The target was a putative pre-16S rRNA nuclease from the Bacteroidota/Chlorobiota group, or possibly one domain of it. Its binding site was a largely helical surface, with leucines, isoleucines and a methionine among charged and polar residues.

Target sequence: MGRIMCFDYGSKRIGVAVTDELRIISSPLATCPSNEIFDFITTYLIDHVVNKFIVGMPIDMRGKNTHATNPTKDFINKLKKKYSHISIDTYDERLTSRIAKDAILLMGKNKKYRRNKSNIDKISASIILQSYLKRNEL

Starting nanobody (VHH) sequence: QWQLVESGGGLVQAGGSLRLSCTASGFTLRDRVVGWYRQTAGNEREWVAFILLPGLTVYADSVKGRFTISRDNAKNTVYLQMNSLKPEDTAVYYCATPDDRRPGSISWGQGTPVTVSS

Here is the predicted structure of the unmutated complex.
């Protein structure tokens, strides 16, 4: 099986996580500046098989778009154009938002970890991806 | 009462093992983010391990490969299995989880001391 790569999109930084080849466990991979994300993906694909992308979709609790929804859709469209042979799914961030908020709160109690915000972003991507994997095992 | 209680600390020789327990009363640890931290005298608490979801755990570099965090929902307990202990692992160990009664705050246990002798 090929890996799944998941993105927690942001306008400045994108959190990235990947599964193992058997799609059992998600792991944080990187936090990438948004303007470097496609170079990052292309470089990763040289040495690794990825056959699915997951993008977290920011939707409010009523199912309505937020300010981040349209930029995230634009990112998805660019992924489709650049990697047309890789399937793309979205995952509703409301299904993971409580766990992500809790993780950020706990990590923020370590001063060194708070000042390294890249760990927070890639952990958020891992939470999205692990929740997606758990959903598919039902 | 809403509380976390750590146990399992003690004195152990370098290379040995200990299993720490964090048991909740008054609430469930099921599906919660739970962290282990440690603190040496004169220093800030440092994170050691988090359990976020089944199969999703995160470790500090200094303990990766030696420590394992796990959860037993039937016992309402989170464990920290510590193997290949080093004198540098000597600390008071705390578990923590967000406090539902006070949004934005953390509930801490009272801590369990671990001493690793050379």
């Amino acid at each position: 099986m090929g890996r799944i790569m998941c993105f927690d999109y942001g306008s400045k930084r994108i959190g990235v996580a990947v599964t193992d080849e058997l799609r059992i466990i998600s792991s944080p991979l990187a936090t990438c500046p948004s303007n470097e994300i496609f170079d990052f993906i292309t470089t990763y694909l040289i040495d690794h098989v990825v056959n699915k992308f997951i993008v977290g979709m920011p939707i409010d609790m009523r199912g309505k778009n937020t300010h981040a929804t349209n930029p995230t859709k634009d990112f998805i469209n660019k992924l489709k154009k650049k990697y047309s042979h890789i399937s793309i799914d979205t995952y509703d961030e409301r299904l993971t938002s409580r766990i992500a908020k809790d993780a950020i709160l706990l990590m923020g109690k370590n001063k060194k970890y708070r000042r390294n915000k890249s760990n927070i972003d890639k952990i958020s991507a891992s939470i999205i991806l692990q929740s997606y994997l758990k959903r598919n095992e039902l | 009462q809403w509380q976390l209680v750590e146990s399992g600390g003690g004195l152990v020789q370098a290379g040995g093992s200990l299993r720490l327990s964090c048991t909740a009363s008054g609430f469930t640890l099921r599906d919660r983010v739970v962290g282990w931290y440690r603190q040496t005298a004169g220093n800030e608490r440092e994170w050691v391990a988090f359990i976020l979801l089944p199969g999703l755990t995160v470790y500090a570099d200094s303990v990766k490969g030696r420590f394992t965090i796990s959860r037993d929902n039937a016992k309402n307990t989170v464990y920290l299995q510590m193997n290949s202990l080093k004198p540098e692992d000597t600390a008071v160990y705390y578990c923590a989880t967000p406090d539902d009664r006070r949004p934005g705050s953390i509930s801490w246990g009272q801590g369990t001391p671990v001493t690793v002798s050379s």

All structures and binding effects described here were computed, and none were measured. Residues were numbered sequentially along each chain, without an antibody numbering scheme. Each candidate was built from and compared with the reference, the best design up to that point.

The first candidate changed valine 58 to isoleucine in CDR2, where the valine had rested against target Ile123. The predicted verdict was beneficial, and this became the reference. Ile58 only grazed target Met107, but binder Leu52 gained contact with target Ile99 and binder Leu53 with target Ser131, while framework Glu44 left target Lys111. The extra methyl group may have helped by shifting how CDR2 sat.

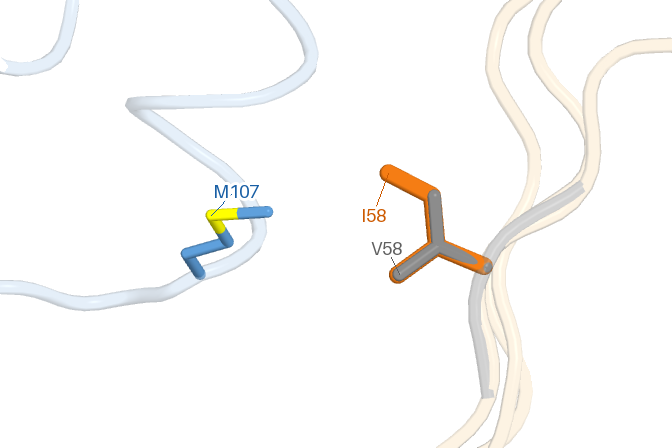
Valine 58 to isoleucine near target Met107, with the old binder laid onto the new pose, the old side chain gray, the new one orange and target residues blue. In every panel, a dashed line is a polar contact in that particular model; the text counts only contacts that most of the models share.

The next candidate combined proline 54 to glycine in CDR2 with proline 98 to valine in CDR3. Pro54 had touched target Lys134, and Pro98 target Asp102, Leu105 and Leu106. This binder was predicted to underperform the reference. No reliable pose emerged. Removing two prolines may have loosened the loops, but neither replacement could be blamed individually.

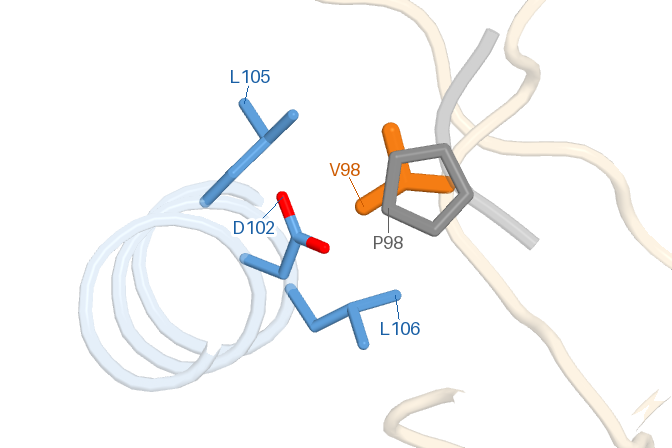
Proline 98 to valine, with target Asp102, Leu105 and Leu106.

In CDR1, aspartate 31 to asparagine replaced a residue that had made a backbone hydrogen bond with target Arg98. Predicted binding strength was higher than for the reference, and the replacement was kept. Asn31 lay against target Leu138, and binder Arg32 came close to the similarly charged target Arg98. A neutral amide probably suited the leucine better than a carboxylate would, though the contacts explained the gain only partly.

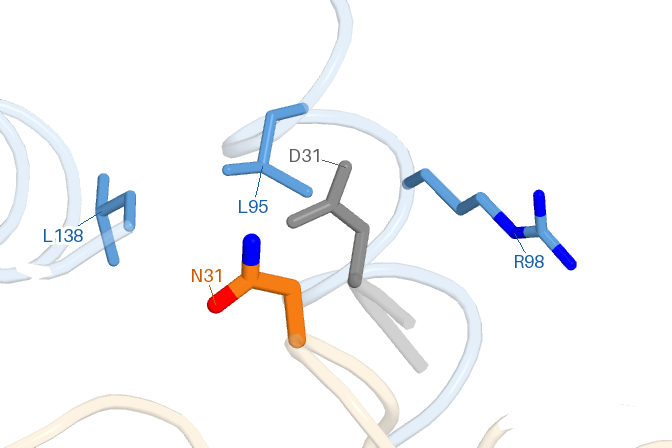
Aspartate 31 to asparagine, with target Leu95, Arg98 and Leu138.

Threonine 97 to isoleucine altered a CDR3 residue that had just brushed target Leu106. The computed effect was inconsequential, so the reference stood. Ile97 held no consistent target contact, although binder Ile106 picked up target Lys109. The position seemed too peripheral for added hydrophobicity alone to matter.

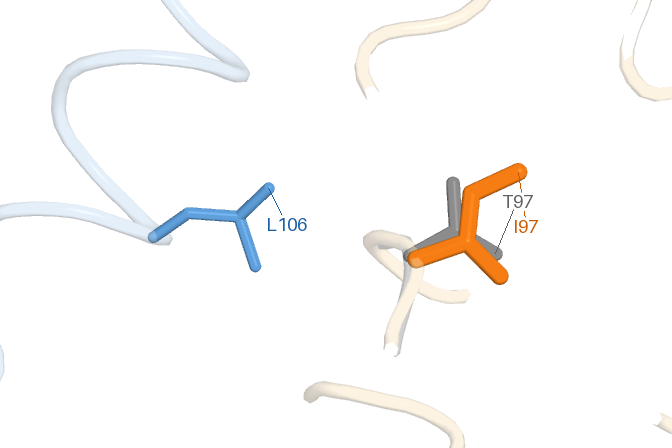
Threonine 97 to isoleucine, with target Leu106.

Valine 33 to arginine in CDR1 was paired with proline 54 to methionine. Val33 had nestled among target Ile99, Asp102, Ala103 and Leu106. Pro54 had touched target Lys134 and Leu138 and made a backbone hydrogen bond with target Gln130. The binder was predicted to fall far short of the reference. It could not be placed with confidence. A long, charged arginine plausibly did not fit the valine's mostly nonpolar niche, but the methionine may also have contributed.

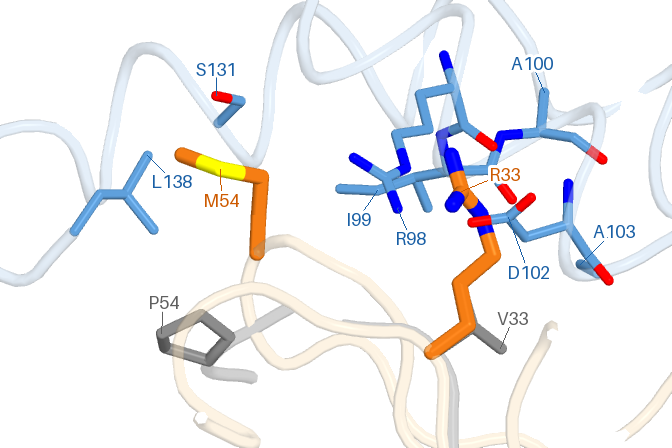
Valine 33 to arginine and proline 54 to methionine, laid onto the earlier pose, with target residues including Ile99, Asp102, Ala103 and Leu138.

Another candidate joined arginine 30 to glutamate in CDR1 with glycine 55 to arginine in CDR2. Arg30 had hydrogen-bonded to the backbone of target Glu137, and Gly55 had skimmed target Gln130. Modelled binding was far weaker than for the reference. Glu30 found no lasting partner, and Arg55 only grazed target Ile24 and Ile25. Binder Asn31, Leu52 and Leu53 lost target Leu138, Ile99 and Ser131, respectively. Glutamate could not donate arginine's hydrogen bond, a possible cost that this pair did not isolate.

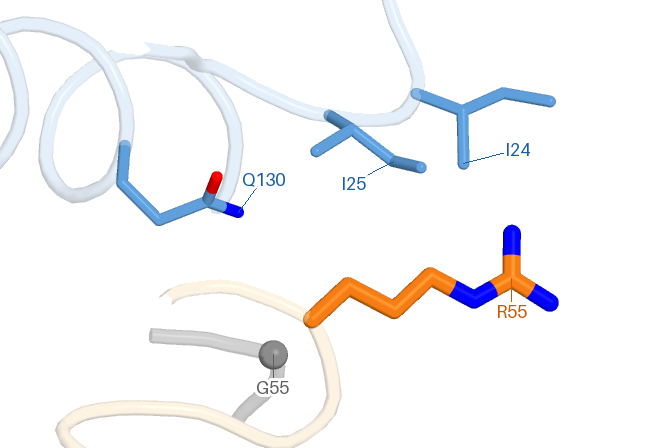
Glycine 55 to arginine, with target Ile24, Ile25 and Gln130.

Leucine 53 to valine shortened a CDR2 side chain that had contacted target Ile99, Ile127, Gln130 and Ser131. The predicted verdict was detrimental. Val53 kept only target Ile99 and Gln130, and binder Arg32 moved away from target Arg98. Valine apparently lacked the reach to span this patch.

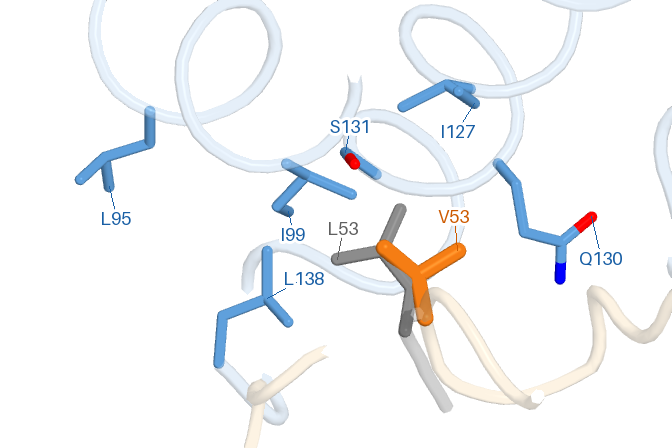
Leucine 53 to valine, with target residues including Ile99, Ile127, Gln130 and Ser131.

Asparagine 31 to methionine came together with alanine 96 to tryptophan in CDR3. Asn31 had lain against target Leu138, while Ala96 had made slight contact with target Leu106. This binder was expected to underperform the reference by a wide margin. Its pose was unresolved. The bulky indole may have crowded the surface facing target Leu106, though its effect could not be separated from the methionine's.

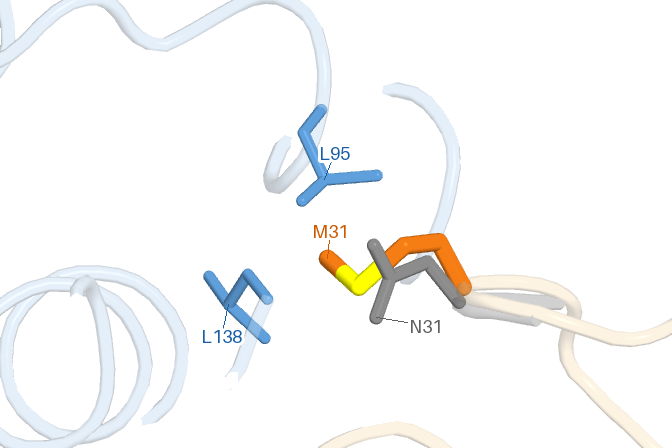
Asparagine 31 to methionine, laid onto the earlier pose, with target Leu95 and Leu138.

Leucine 53 to serine was tried with isoleucine 106 to leucine in CDR3. Leu53 had bridged target Ile99, Ile127, Gln130 and Ser131, and binder Ile106 had met target Leu105 and Leu106. Computed binding strength was far below that of the reference. The binder's new Leu106 kept both partners and added target Lys109, but Ser53 merely brushed target Gln130. Some contacts formed elsewhere, while binder Arg30, Asn31 and Val33 lost target Glu137, Leu138 and Ile99, respectively. The small, polar serine was a plausible cause, but it was not tested alone.

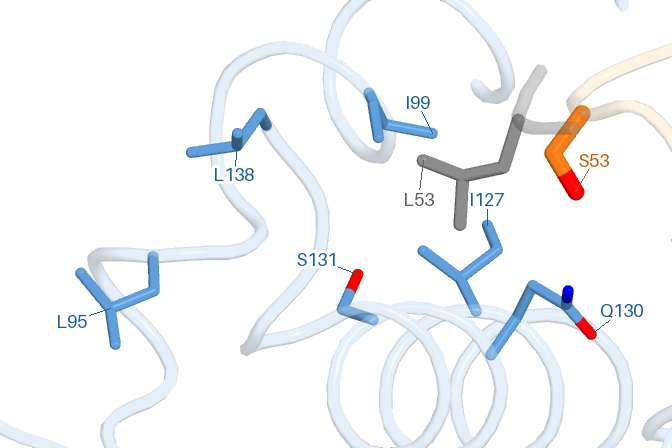
Leucine 53 to serine, with target residues including Ile99, Ile127, Gln130 and Ser131.

Glycine 35 to leucine added a side chain at a CDR1 position in light contact with target Leu106. The modelled effect was strongly detrimental. No dependable pose was found. The glycine probably left room for the target's leucine, which the new side chain would have obstructed.

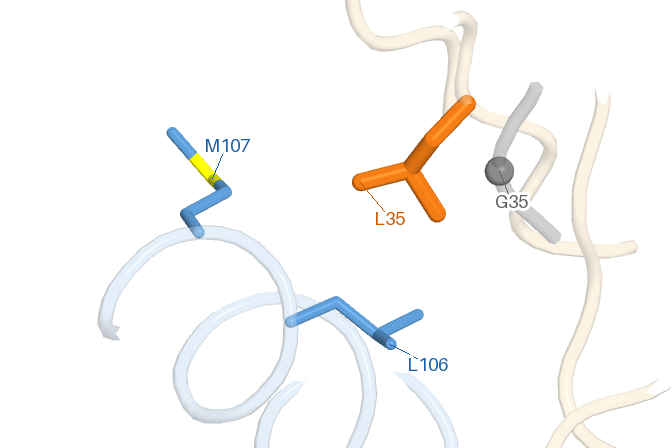
Glycine 35 to leucine, with target Leu106 and Met107.

Leucine 53 to phenylalanine put an aromatic ring where the leucine had met target Ile99, Ile127, Gln130 and Ser131. The binder was predicted to trail far behind the reference. Phe53 touched target Ile99 and Lys134, while binder Arg30 and Asn31 lost target Glu137 and Leu138. Taken with the valine and serine results, this suggested that the patch required leucine's shape as well as its hydrophobicity.

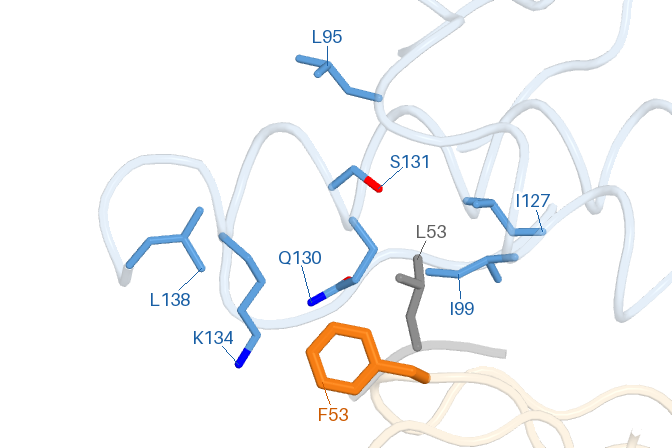
Leucine 53 to phenylalanine, with target residues including Ile99, Ile127, Gln130 and Lys134.

Glycine 55 to arginine was then tried alone, at the position that had skimmed target Gln130. Predicted binding was far weaker than for the reference. Arg55 lay against target Ile24 and near the positive charge of target Lys134. Despite gains elsewhere, binder Arg30 and Asn31 again lost their partners. Charge repulsion or the loss of glycine's backbone freedom may have displaced the loops. This replacement alone could therefore have accounted for the earlier result alongside Glu30.

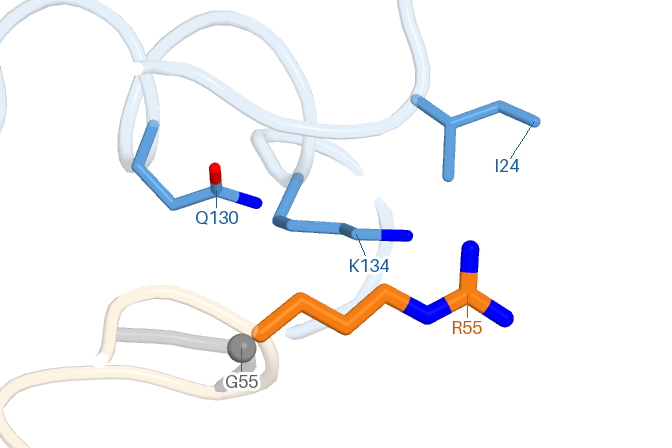
Glycine 55 to arginine, with target Ile24, Gln130 and Lys134.

Threonine 97 to isoleucine returned, now with proline 98 to alanine. Thr97 had brushed target Leu106, and Pro98 had pressed on target Asp102, Leu105 and Leu106. The computed verdict was beneficial, and both replacements entered the reference. Ile97 still only grazed target Leu106, and Ala98 kept just target Asp102, so the contacts did not explain the gain. Since Ile97 alone had been neutral, the alanine probably mattered, by itself or with its neighbour. Its small size may have let CDR3 settle in a way that proline or valine did not.

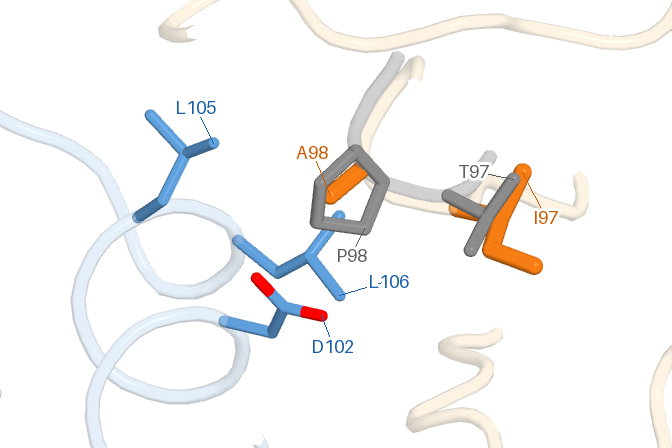
Threonine 97 to isoleucine and proline 98 to alanine, with target Asp102, Leu105 and Leu106.

Aspartate 100 to glutamate lengthened a CDR3 side chain that had formed a salt bridge with target Arg98. The binder was predicted to match the reference, and the replacement was not kept. Glu100 made the same salt bridge, suggesting that charge mattered more than length here.

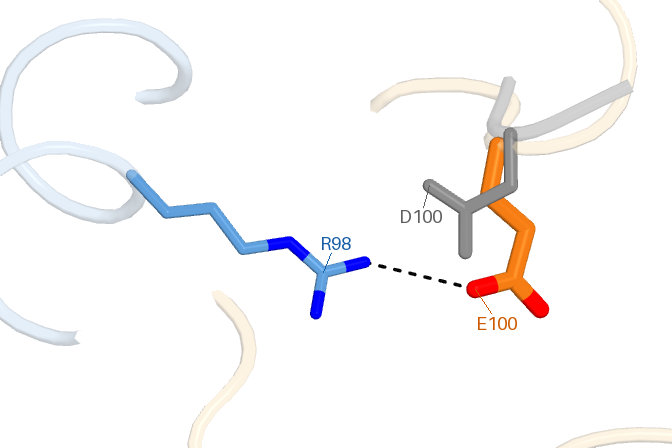
Aspartate 100 to glutamate, with target Arg98.

Glycine 104 to tyrosine changed a CDR3 residue that had lightly touched target Leu105. Modelled binding strength was lower than for the reference. Tyr104 made only the same marginal contact, so the ring may have restricted the loop without adding useful packing.

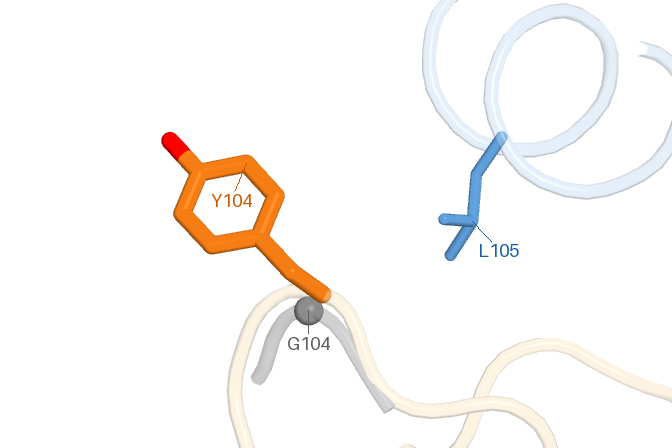
Glycine 104 to tyrosine, with target Leu105.

The best design overall carried aspartate 31 to asparagine, valine 58 to isoleucine, threonine 97 to isoleucine and proline 98 to alanine. It was predicted to bind far better than the start, with a confidently modelled interface.

Final sequence: QWQLVESGGGLVQAGGSLRLSCTASGFTLRNRVVGWYRQTAGNEREWVAFILLPGLTIYADSVKGRFTISRDNAKNTVYLQMNSLKPEDTAVYYCAIADDRRPGSISWGQGTPVTVSS

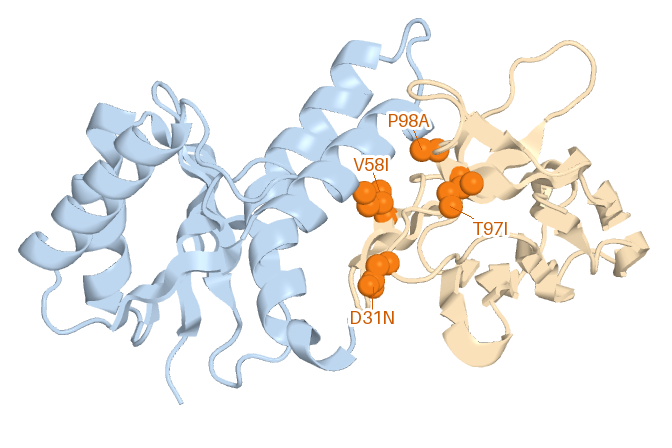
The final complex, with the target pale blue, the binder pale orange and the side chains that differ from the start as orange spheres.

Overall, the predictions favored a binder with a closely fitted hydrophobic face. Binder Val33, Trp47, Phe50 and Ile106 covered the target helix from Ile99 to Met107, while binder Leu52, Leu53 and Leu56 gathered around target Ile127. Polar contacts completed the interface: binder Tyr37 and Arg30 bonded to the backbones of target Leu106 and Glu137, binder Pro54 made a backbone hydrogen bond with target Gln130, and either acidic residue at binder position 100 paired with target Arg98.

Among the binder residues tried, the predictions preferred leucine at 53, isoleucine at 58, neutral asparagine at 31, and small alanine at 98 beside Ile97. They disfavored shorter or aromatic side chains at 53 and large ones in place of Gly35, Gly55 or Gly104. Arginine at 33, tryptophan at 96 and replacements of Pro54 also looked best avoided, though that evidence came only from paired changes.